Student: How does a nanobody grip a surface where greasy side chains lie among charged ones? This site, on a DNA primase from Hyphomicrobiales (possibly one domain of it), mixes aromatic and aliphatic groups with arginines, lysines and aspartates.

Target: MKRRRINFERVASAALAAAPSIVSRWLPDGRREGVEWVARNPKRGDRRHGSLKINLSTGKWADFATGDGGRDLVALAAFLFDLKQPEAAEKVAGMLGVMAYDD

Starting nanobody: QVQLQESGGGLVQPGSSLRLSCAASGFTFSIYTMHWVRQAPGKGPEWVSSISSSGRTINYATSVKGRFSISRDNPSKTLYLQMNSLRPEDSAVYYCAREDLFGLEPHSISELYRGQGTQVTVSS

Backbone model:
């Protein structure tokens, strides 16, 4: 098995292409507001308003209540599911049917 | 380690009620859609019900709609199934199941992470 390094950009680009489907699956009680998906941060519990926002055009996301944020949906997976970045990339790649590793 | 532990099954007569519980640990319960799945002897698994992470979206199989009620309590990491007007055909092992958020088909039974189950037997 050859696995030298994860192509994070390929996985993030593939995730971005499917962003509305992915975020609605991961954060199903959120709603689309313009170019953003707005949801409660499920890791924080009983928030009254949606503080977690994901830009569906760029994949950037932030929780405006805590300052947590990331540049792509791989980082969002790492945050939501408590994964290291390589593990998140592997899982997202598997979800999308794309190769995580460069050969 | 992800764990799902079902309880509350038993042997009851037709028309009875049971309430199943599922204790979850080892993952962030509050982010996952949760399911009940059942499997009778010699049959494939049958999806019963689902509830979204906040509890706002709830779905039932037509065979149980109007008789079963799914609920969850996120602070206690517990999923429930209230089963009313039980029938002999409801007899099965009932499994609590967590949605696989990295699968391509959100409701595929084969992609659900499930516990060990609790037996429900409805016998006249």
């Amino acid at each position: 098995m050859k696995r030298r390094r994860i192509n994070f950009e390929r996985v993030a680009s593939a995730a971005l292409a499917a962003a509305p489907s992915i975020v609605s699956r991961w954060l199903p009680d959120g709603r689309r507001e313009g170019v953003e998906w707005v949801a409660r941060n499920p890791k924080r519990g009983d928030r009254r308003h949606g503080s977690l926002k994901i830009n569906l055009s760029t994949g950037k996301w932030a929780d405006f209540a805590t300052g947590d944020g990331g540049r792509d949906l791989v980082a969002l997976a790492a945050f939501l599911f408590d994964l290291k970045q390589p593990e998140a990339a592997e899982k997202v790649a598997g979800m999308l049917g794309v190769m995580a590793y460069d050969d | 380690q992800v764990q799902l532990q079902e309880s509350g099954g038993g042997l009851v007569q037709p028309g009875s009620s049971l309430r199943l519980s599922c204790a979850a640990s080892g993952f962030t319960f509050s982010i996952y859609t949760m399911h009940w799945v059942r499997q009778a002897p010699g049959k494939g698994p049958e999806w019963v019900s689902s509830i979204s992470s906040s509890g706002r979206t709830i779905n039932y199989a037509t065979s149980v709609k109007g008789r079963f009620s799914i609920s969850r309590d996120n602070p206690s990491k517990t999923l429930y199934l209230q089963m009313n007007s039980l029938r002999p055909e409801d007899s099965a092992v009932y499994y609590c199941a967590r949605e696989d958020l990295f699968g391509l088909e959100p409701h595929s039974i084969s992609e659900l992470y499930r516990g060990q189950g609790t037996q429900v037997t409805v016998s006249s």

Tutor: It has to cover nonpolar surface without leaving charges stranded from water or a partner. Every binding change and structure we discuss is a computational prediction, not an observation. Numbering runs sequentially along each chain, without an antibody scheme.

At the start, the binder's CDR3 loop lies against the target's helices, around R25, W26, F81 and M95. CDR1 meets target P42 and F81, while CDR2 faces the target's loop residues D29 and R40.

Student: What does H107S do in CDR3?

Tutor: Computed binding goes up sharply, and this design becomes the current lead. The histidine has no stable contact with the target, and the serine only grazes target R25. A smaller side chain may let the loop settle more comfortably, but the contacts don't explain so large a gain.

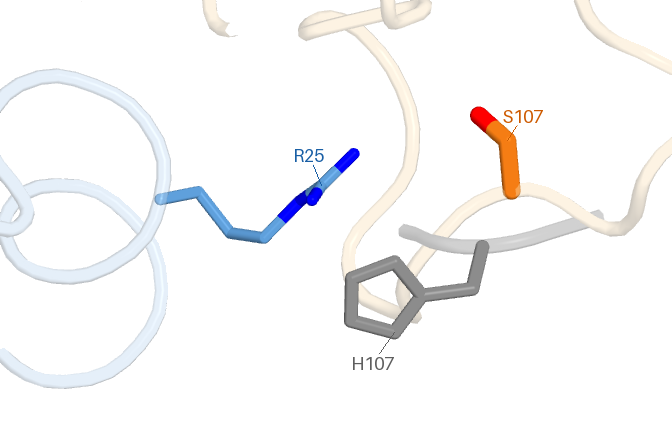
H107S is shown near target R25, with the old side chain gray, the new one orange and target residues blue. The close-ups each come from a single predicted structure, whose polar contacts are dashed; some don't hold up in repeat predictions, and the text doesn't count them.

Student: And E99D/L104V, also in CDR3?

Tutor: That design is expected to be a much weaker binder than the current lead, so neither swap stays. Binder E99 forms a salt bridge with target R25, which the shorter aspartate hardly reaches. Binder L104 rests against target S21, M95 and L96, whereas valine finds no lasting contact. Binder L101 gains a backbone hydrogen bond to R25, evidently too little compensation. Both swaps preserve chemical character while shortening the side chain, so lost reach is the likely cause, though their shares can't be separated.

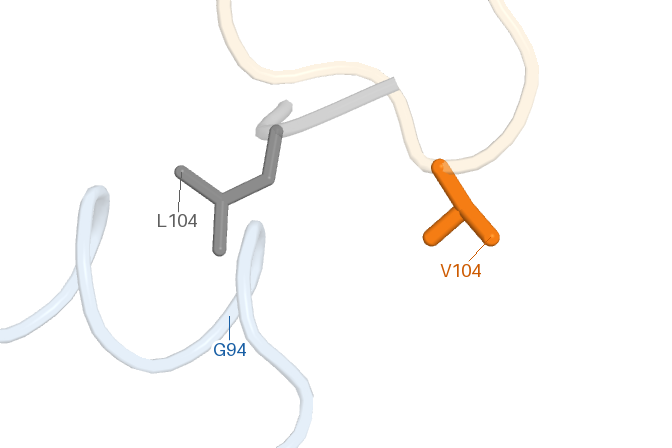
L104V is shown with target G94, the old binder laid onto the new pose.

Student: How does F102V fare?

Tutor: It underperforms badly in silico and is dropped. Binder F102, in CDR3, nestles among target W26, F81, K91 and M95, where two aromatic rings, a methionine and the lysine's hydrocarbon stem offer nonpolar surface. With valine, no reliable binding arrangement emerges. Presumably it is too small to span that patch.

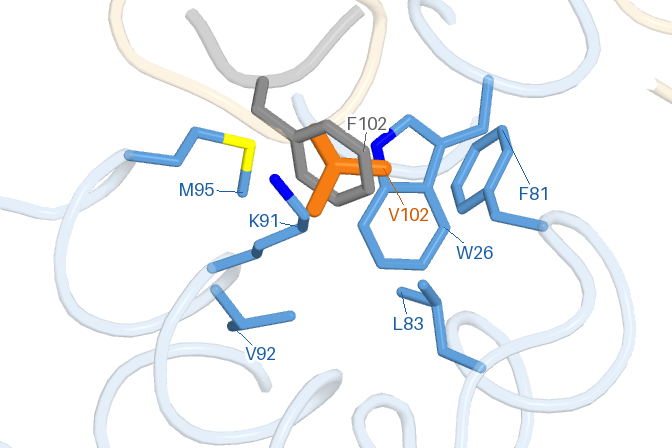
F102V is shown among target W26, F81, L83, K91, V92 and M95.

Student: What about I31V, in CDR1?

Tutor: The modelled interface improves, and V31 joins S107 in the current lead. Isoleucine lies against target P42, L80 and F81. Valine, a carbon smaller, keeps P42 and F81, while binder L104 loses its contact with target S21. A compact hydrophobic group may fit more easily here, but the contacts alone don't account for the gain.

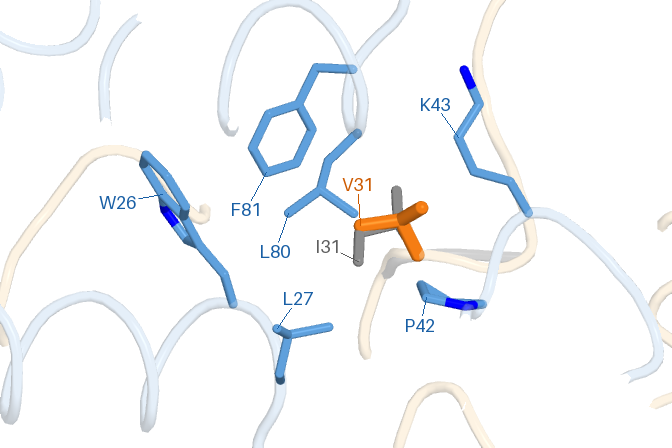
I31V is shown with target W26, L27, P42, K43, L80 and F81.

Student: What happens with G55R/L104D?

Tutor: Computed binding falls steeply, and the current lead stands. Beforehand, G55 in the binder's CDR2 just brushes target D29, and L104 covers target M95 and L96. The variant can't be placed with confidence. A carboxylate would plausibly be costly against those nonpolar residues, but replacing a flexible glycine with bulky arginine could also contribute.

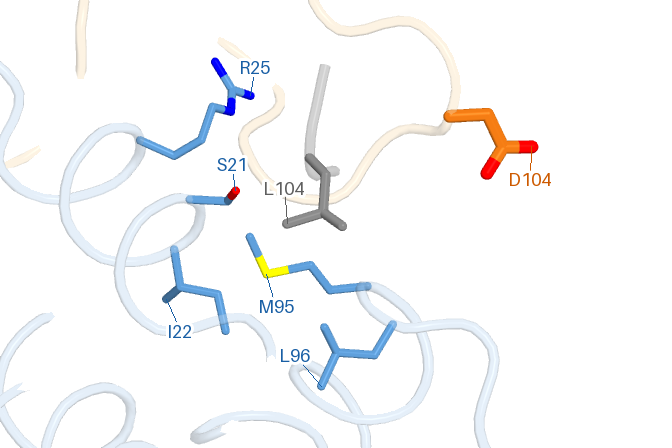
L104D is shown with target S21, I22, R25, M95 and L96, the variant laid onto the earlier design's pose.

Student: And F102Y/L104I?

Tutor: The pair is expected to hurt greatly and isn't kept. In the current lead, F102 and L104 together cover the target's hydrophobic patch, both touching M95. The variant has no trustworthy pose to compare. Tyrosine adds a hydroxyl and isoleucine moves a branch nearer the backbone, and either might spoil a close fit.

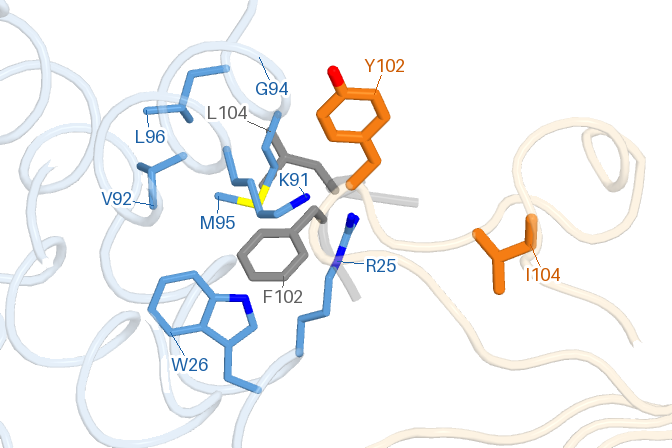
F102Y/L104I is shown with target R25, W26, K91, V92, G94, M95 and L96.

Student: What comes of L101M/G103T?

Tutor: This design outperforms the current lead in silico and replaces it, so both swaps carry forward. Binder position 101 keeps its backbone hydrogen bond to target W26 and its contact with F81, but methionine leans on W26 where leucine leans on R25. Binder T103 retains glycine's backbone hydrogen bond to target R25 and adds another, as its hydroxyl allows. Elsewhere, binder S54 loses a backbone hydrogen bond to target D29. This comparison alone can't say which swap is responsible.

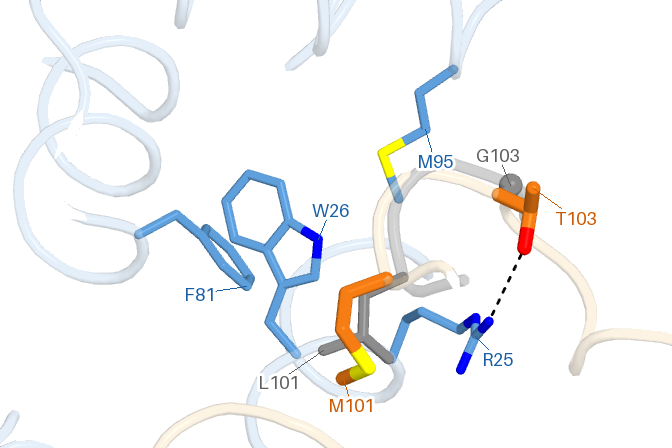
L101M/G103T is shown with target R25, W26, F81 and M95.

Student: What does F102Y do by itself?

Tutor: The modelled interface deteriorates, so phenylalanine stays. Tyrosine still meets target F81 and K91 and picks up L83, but loses W26 and M95, while binder L104 gains a contact with target I22. The ring may shift to accommodate its polar hydroxyl, giving up part of the patch.

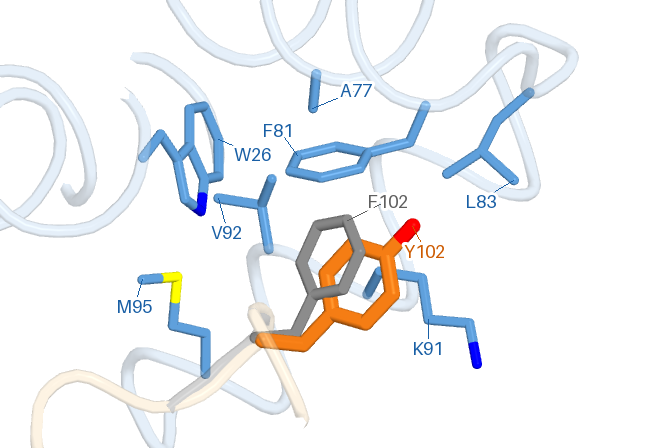
F102Y is shown among target W26, A77, F81, L83, K91, V92 and M95.

Student: Over in CDR2, how about S54R?

Tutor: Computed binding goes down, and the swap is set aside. Binder S54 hydrogen-bonds to target D29. Arginine trades that bond for packing against D29 and R40, bringing its positive charge close to that of target R40. The lost bond and the repulsion probably outweigh any attraction to the aspartate.

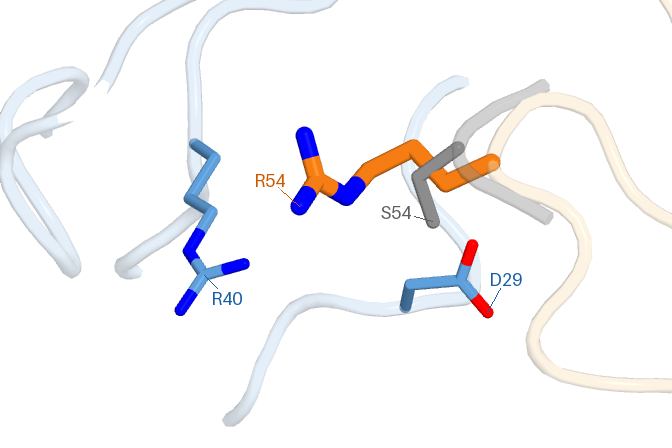
S54R is shown with target D29 and R40.

Student: And M101S?

Tutor: Computed binding is about level, and the current lead keeps methionine. Serine gives up the packing against target W26, yet retains the backbone hydrogen bond to it and still touches F81. That suggests the binder's main chain matters more here than side-chain bulk.

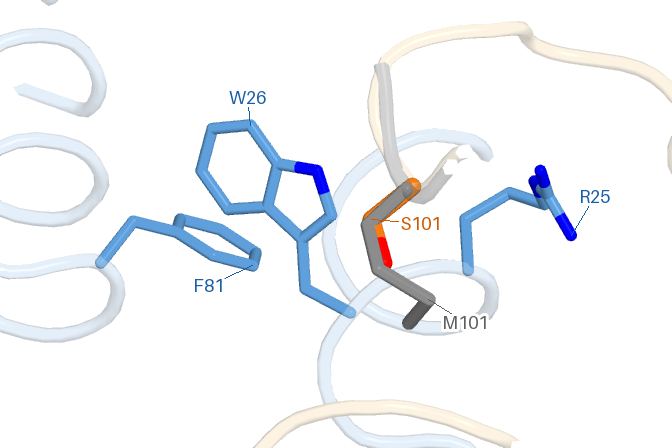
M101S is shown with target R25, W26 and F81.

Student: What does T33E do in CDR1?

Tutor: It is expected to make little difference and isn't adopted. Neither threonine nor glutamate holds a steady contact with the target. An added negative charge seems to earn nothing without a partner, even at a site with several basic residues.

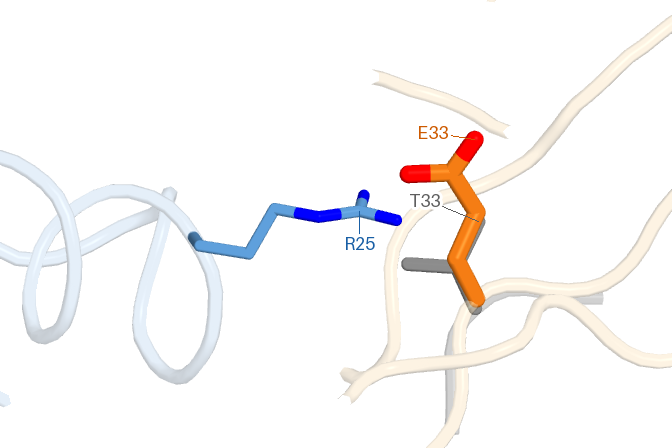
T33E is shown with target R25.

Student: How does M101L/L104D compare?

Tutor: The modelled interface deteriorates severely, leaving the current lead in place. Binder L101 keeps the backbone hydrogen bond to target W26 and the contact with F81, though not the packing against W26. Binder D104 only skims target M95, where leucine covers both M95 and L96. The aspartate is the likelier culprit, since a charged group gains little by leaving water for a greasy surface, but the swaps come together here.

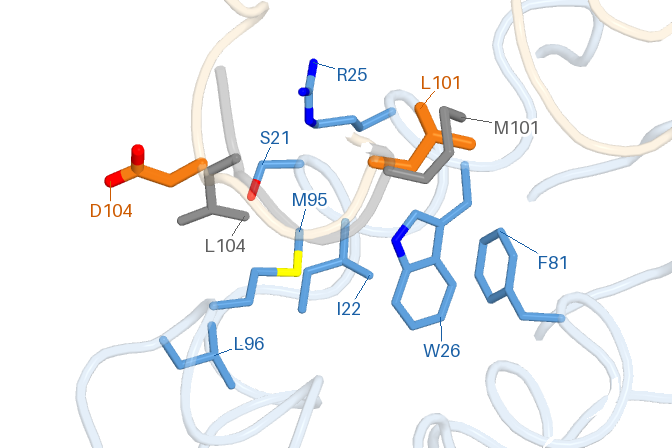
M101L/L104D is shown with target S21, I22, R25, W26, F81, M95 and L96.

Student: What about F102I?

Tutor: This design is expected to be a weaker binder, so F102 remains. Isoleucine reaches the same target residues, W26, F81, K91 and M95, and V92 as well. Binder M101 gains a backbone hydrogen bond to target R25 as binder E105 loses one. Touching the same neighbours need not mean fitting them equally well: a flat ring probably matches this aromatic patch better than a branched chain.

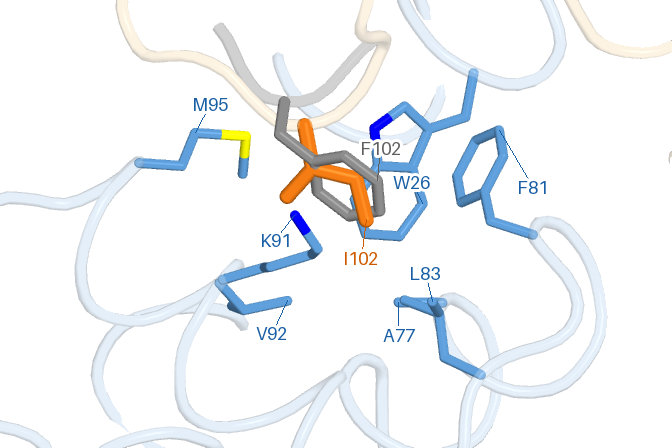
F102I is shown among target W26, A77, F81, L83, K91, V92 and M95.

Student: And S107G?

Tutor: It performs much like the current lead in silico, and serine stays. The faint contact with target R25 disappears, binder P106 comes to rest against that arginine, and binder E105 loses its backbone hydrogen bond to it. Since glycine does about as well, the gain from H107S may owe more to removing histidine than to adding a hydroxyl.

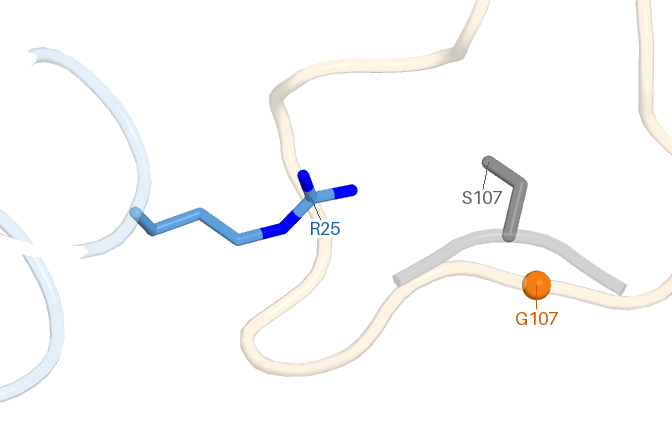
S107G is shown with target R25.

Student: What is the effect of S53A/S54T in CDR2?

Tutor: Computed binding hardly moves, and neither swap is taken up. Binder S53 lightly touches target W26 and P42, and alanine grazes only P42. Binder T54 preserves the hydrogen bond to target D29 and adds contact with P42. That fits the idea that a small hydroxyl-bearing side chain suits position 54.

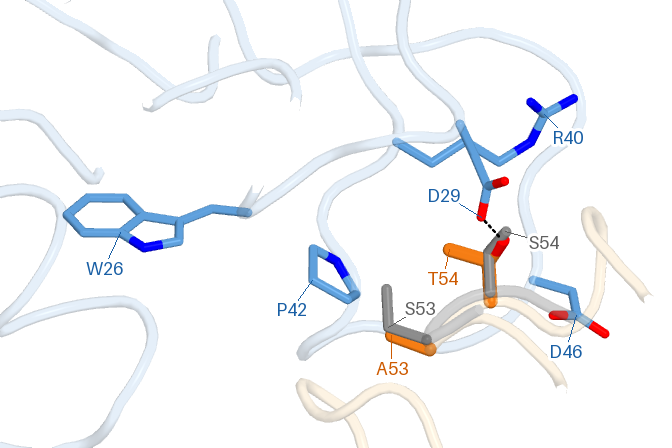
S53A/S54T is shown with target W26, D29, R40, P42 and D46.

Student: How does T57D/E99R fare?

Tutor: It is expected to hurt a great deal and is discarded. In the current lead, T57 in CDR2 hydrogen-bonds to target D29, and E99 pairs with target R25. No dependable pose emerges for the variant, but the old arrangement would put acid beside acid and arginine beside arginine. Either repulsion, or both, could explain the drop.

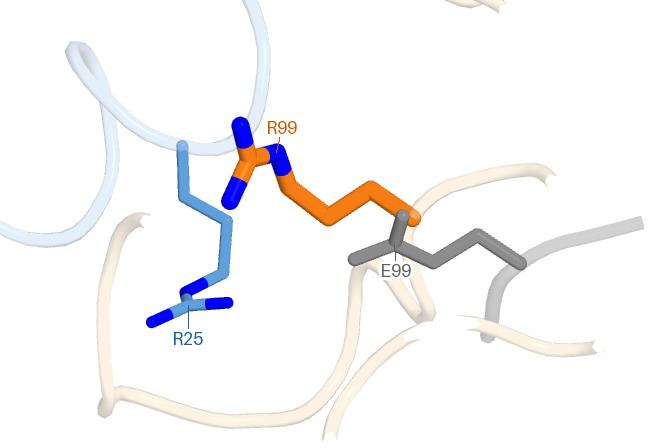
E99R is shown with target R25.

Student: What does M101L do alone?

Tutor: The modelled interface is about as good as before, so the current lead is unchanged. Leucine rests on target R25 in place of W26, keeping F81 and the backbone hydrogen bond to W26. This clarifies two earlier pairs. With leucine and methionine nearly interchangeable, G103T appears to supply the gain in L101M/G103T, and L104D the loss in M101L/L104D.

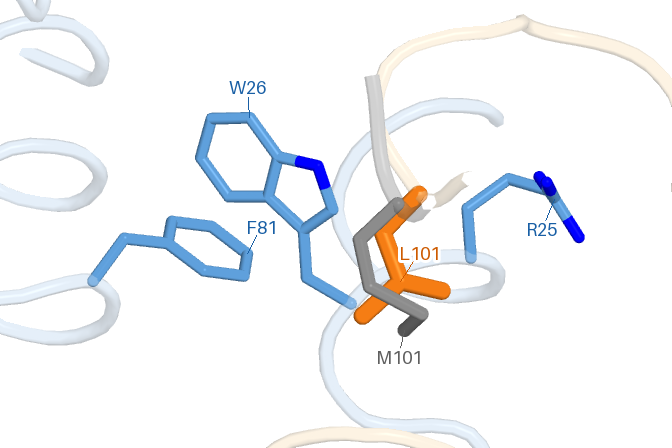
M101L is shown with target R25, W26 and F81.

Student: And S54K?

Tutor: It underperforms in silico, and serine is retained. Lysine lies against target D29 and R40, makes a backbone hydrogen bond to D29 and bonds to the backbone of target R44, but serine's side-chain bond to D29 is gone. As with arginine, a long cationic side chain seems a poor substitute for a short hydroxyl here.

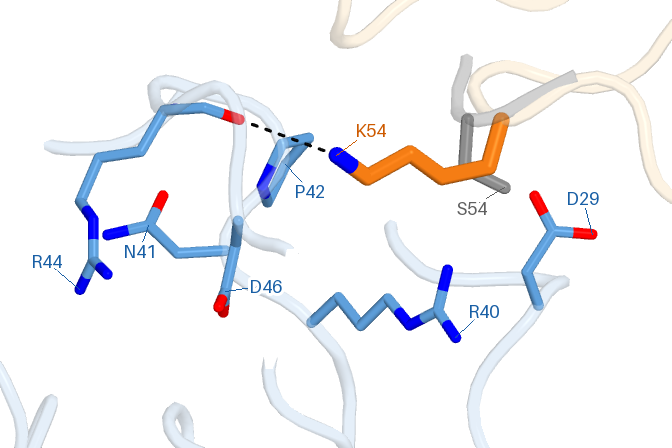
S54K is shown with target D29, R40, N41, P42, R44 and D46.

Student: What happens with R56S, in the same loop?

Tutor: Computed binding stays about the same, and the swap isn't carried forward. Binder R56 lies against target D29, close to the like charge of target R40. Serine removes that pairing and hydrogen-bonds to D29. Those benefits may be offset by the lost packing, or the position may simply contribute little.

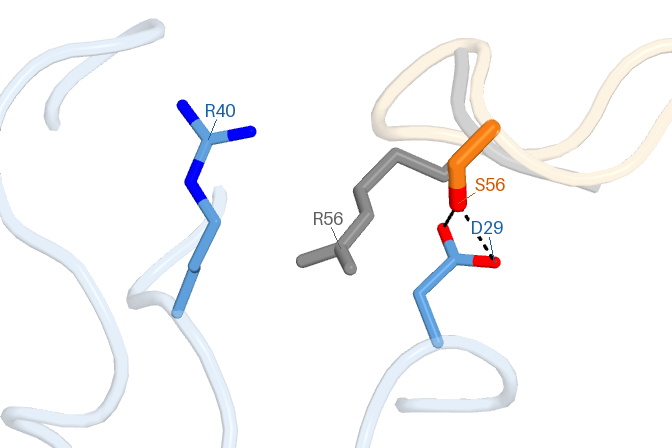
R56S is shown with target D29 and R40.

Student: Which design ranks highest overall?

Tutor: The one carrying I31V/L101M/G103T/H107S, which is expected to be a much stronger binder than the start and has a confidently predicted interface.

Its sequence is: QVQLQESGGGLVQPGSSLRLSCAASGFTFSVYTMHWVRQAPGKGPEWVSSISSSGRTINYATSVKGRFSISRDNPSKTLYLQMNSLRPEDSAVYYCAREDMFTLEPSSISELYRGQGTQVTVSS

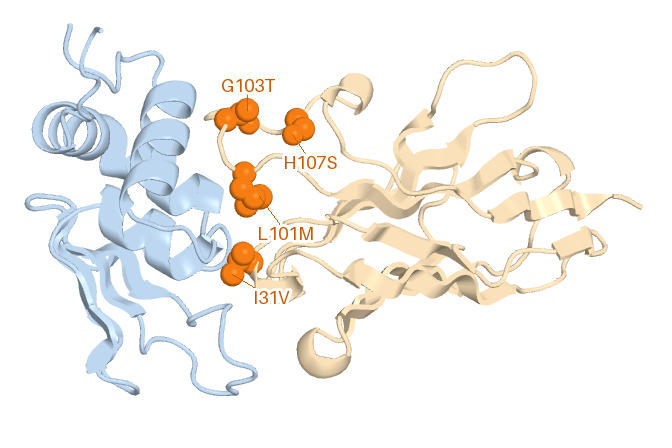
The whole final complex is shown with the target pale blue, the binder pale orange and the side chains that differ from the start as orange spheres.

Student: So what does this target want from a binder?

Tutor: The predictions favor a CDR3 that covers the hydrophobic patch on the target's helices. That means phenylalanine at binder position 102, against target W26, F81, K91 and M95, and leucine at 104, against M95 and L96. Beside the patch, they favor surrounding target R25 with polar partners: binder E99 for the salt bridge, T103 for its hydroxyl, and backbone hydrogen bonds from D100, T103 and E105. The case for E99 is less direct, because it changes only alongside other swaps.

In CDR1, they prefer valine to isoleucine at 31, against target P42, L80 and F81. In CDR2, they favor serine or threonine at 54, which joins binder S52 and T57 in hydrogen-bonding to target D29. Binder position 107 does well with a small residue, serine or glycine, while 33, 53, 56 and 101 tolerate the alternatives tried.

They argue against valine, isoleucine or tyrosine at 102, aspartate at 104, long cationic side chains at 54 and histidine at 107. More tentatively, they also disfavor shortening 99 or 104, and confronting target R25 or D29 with a like charge.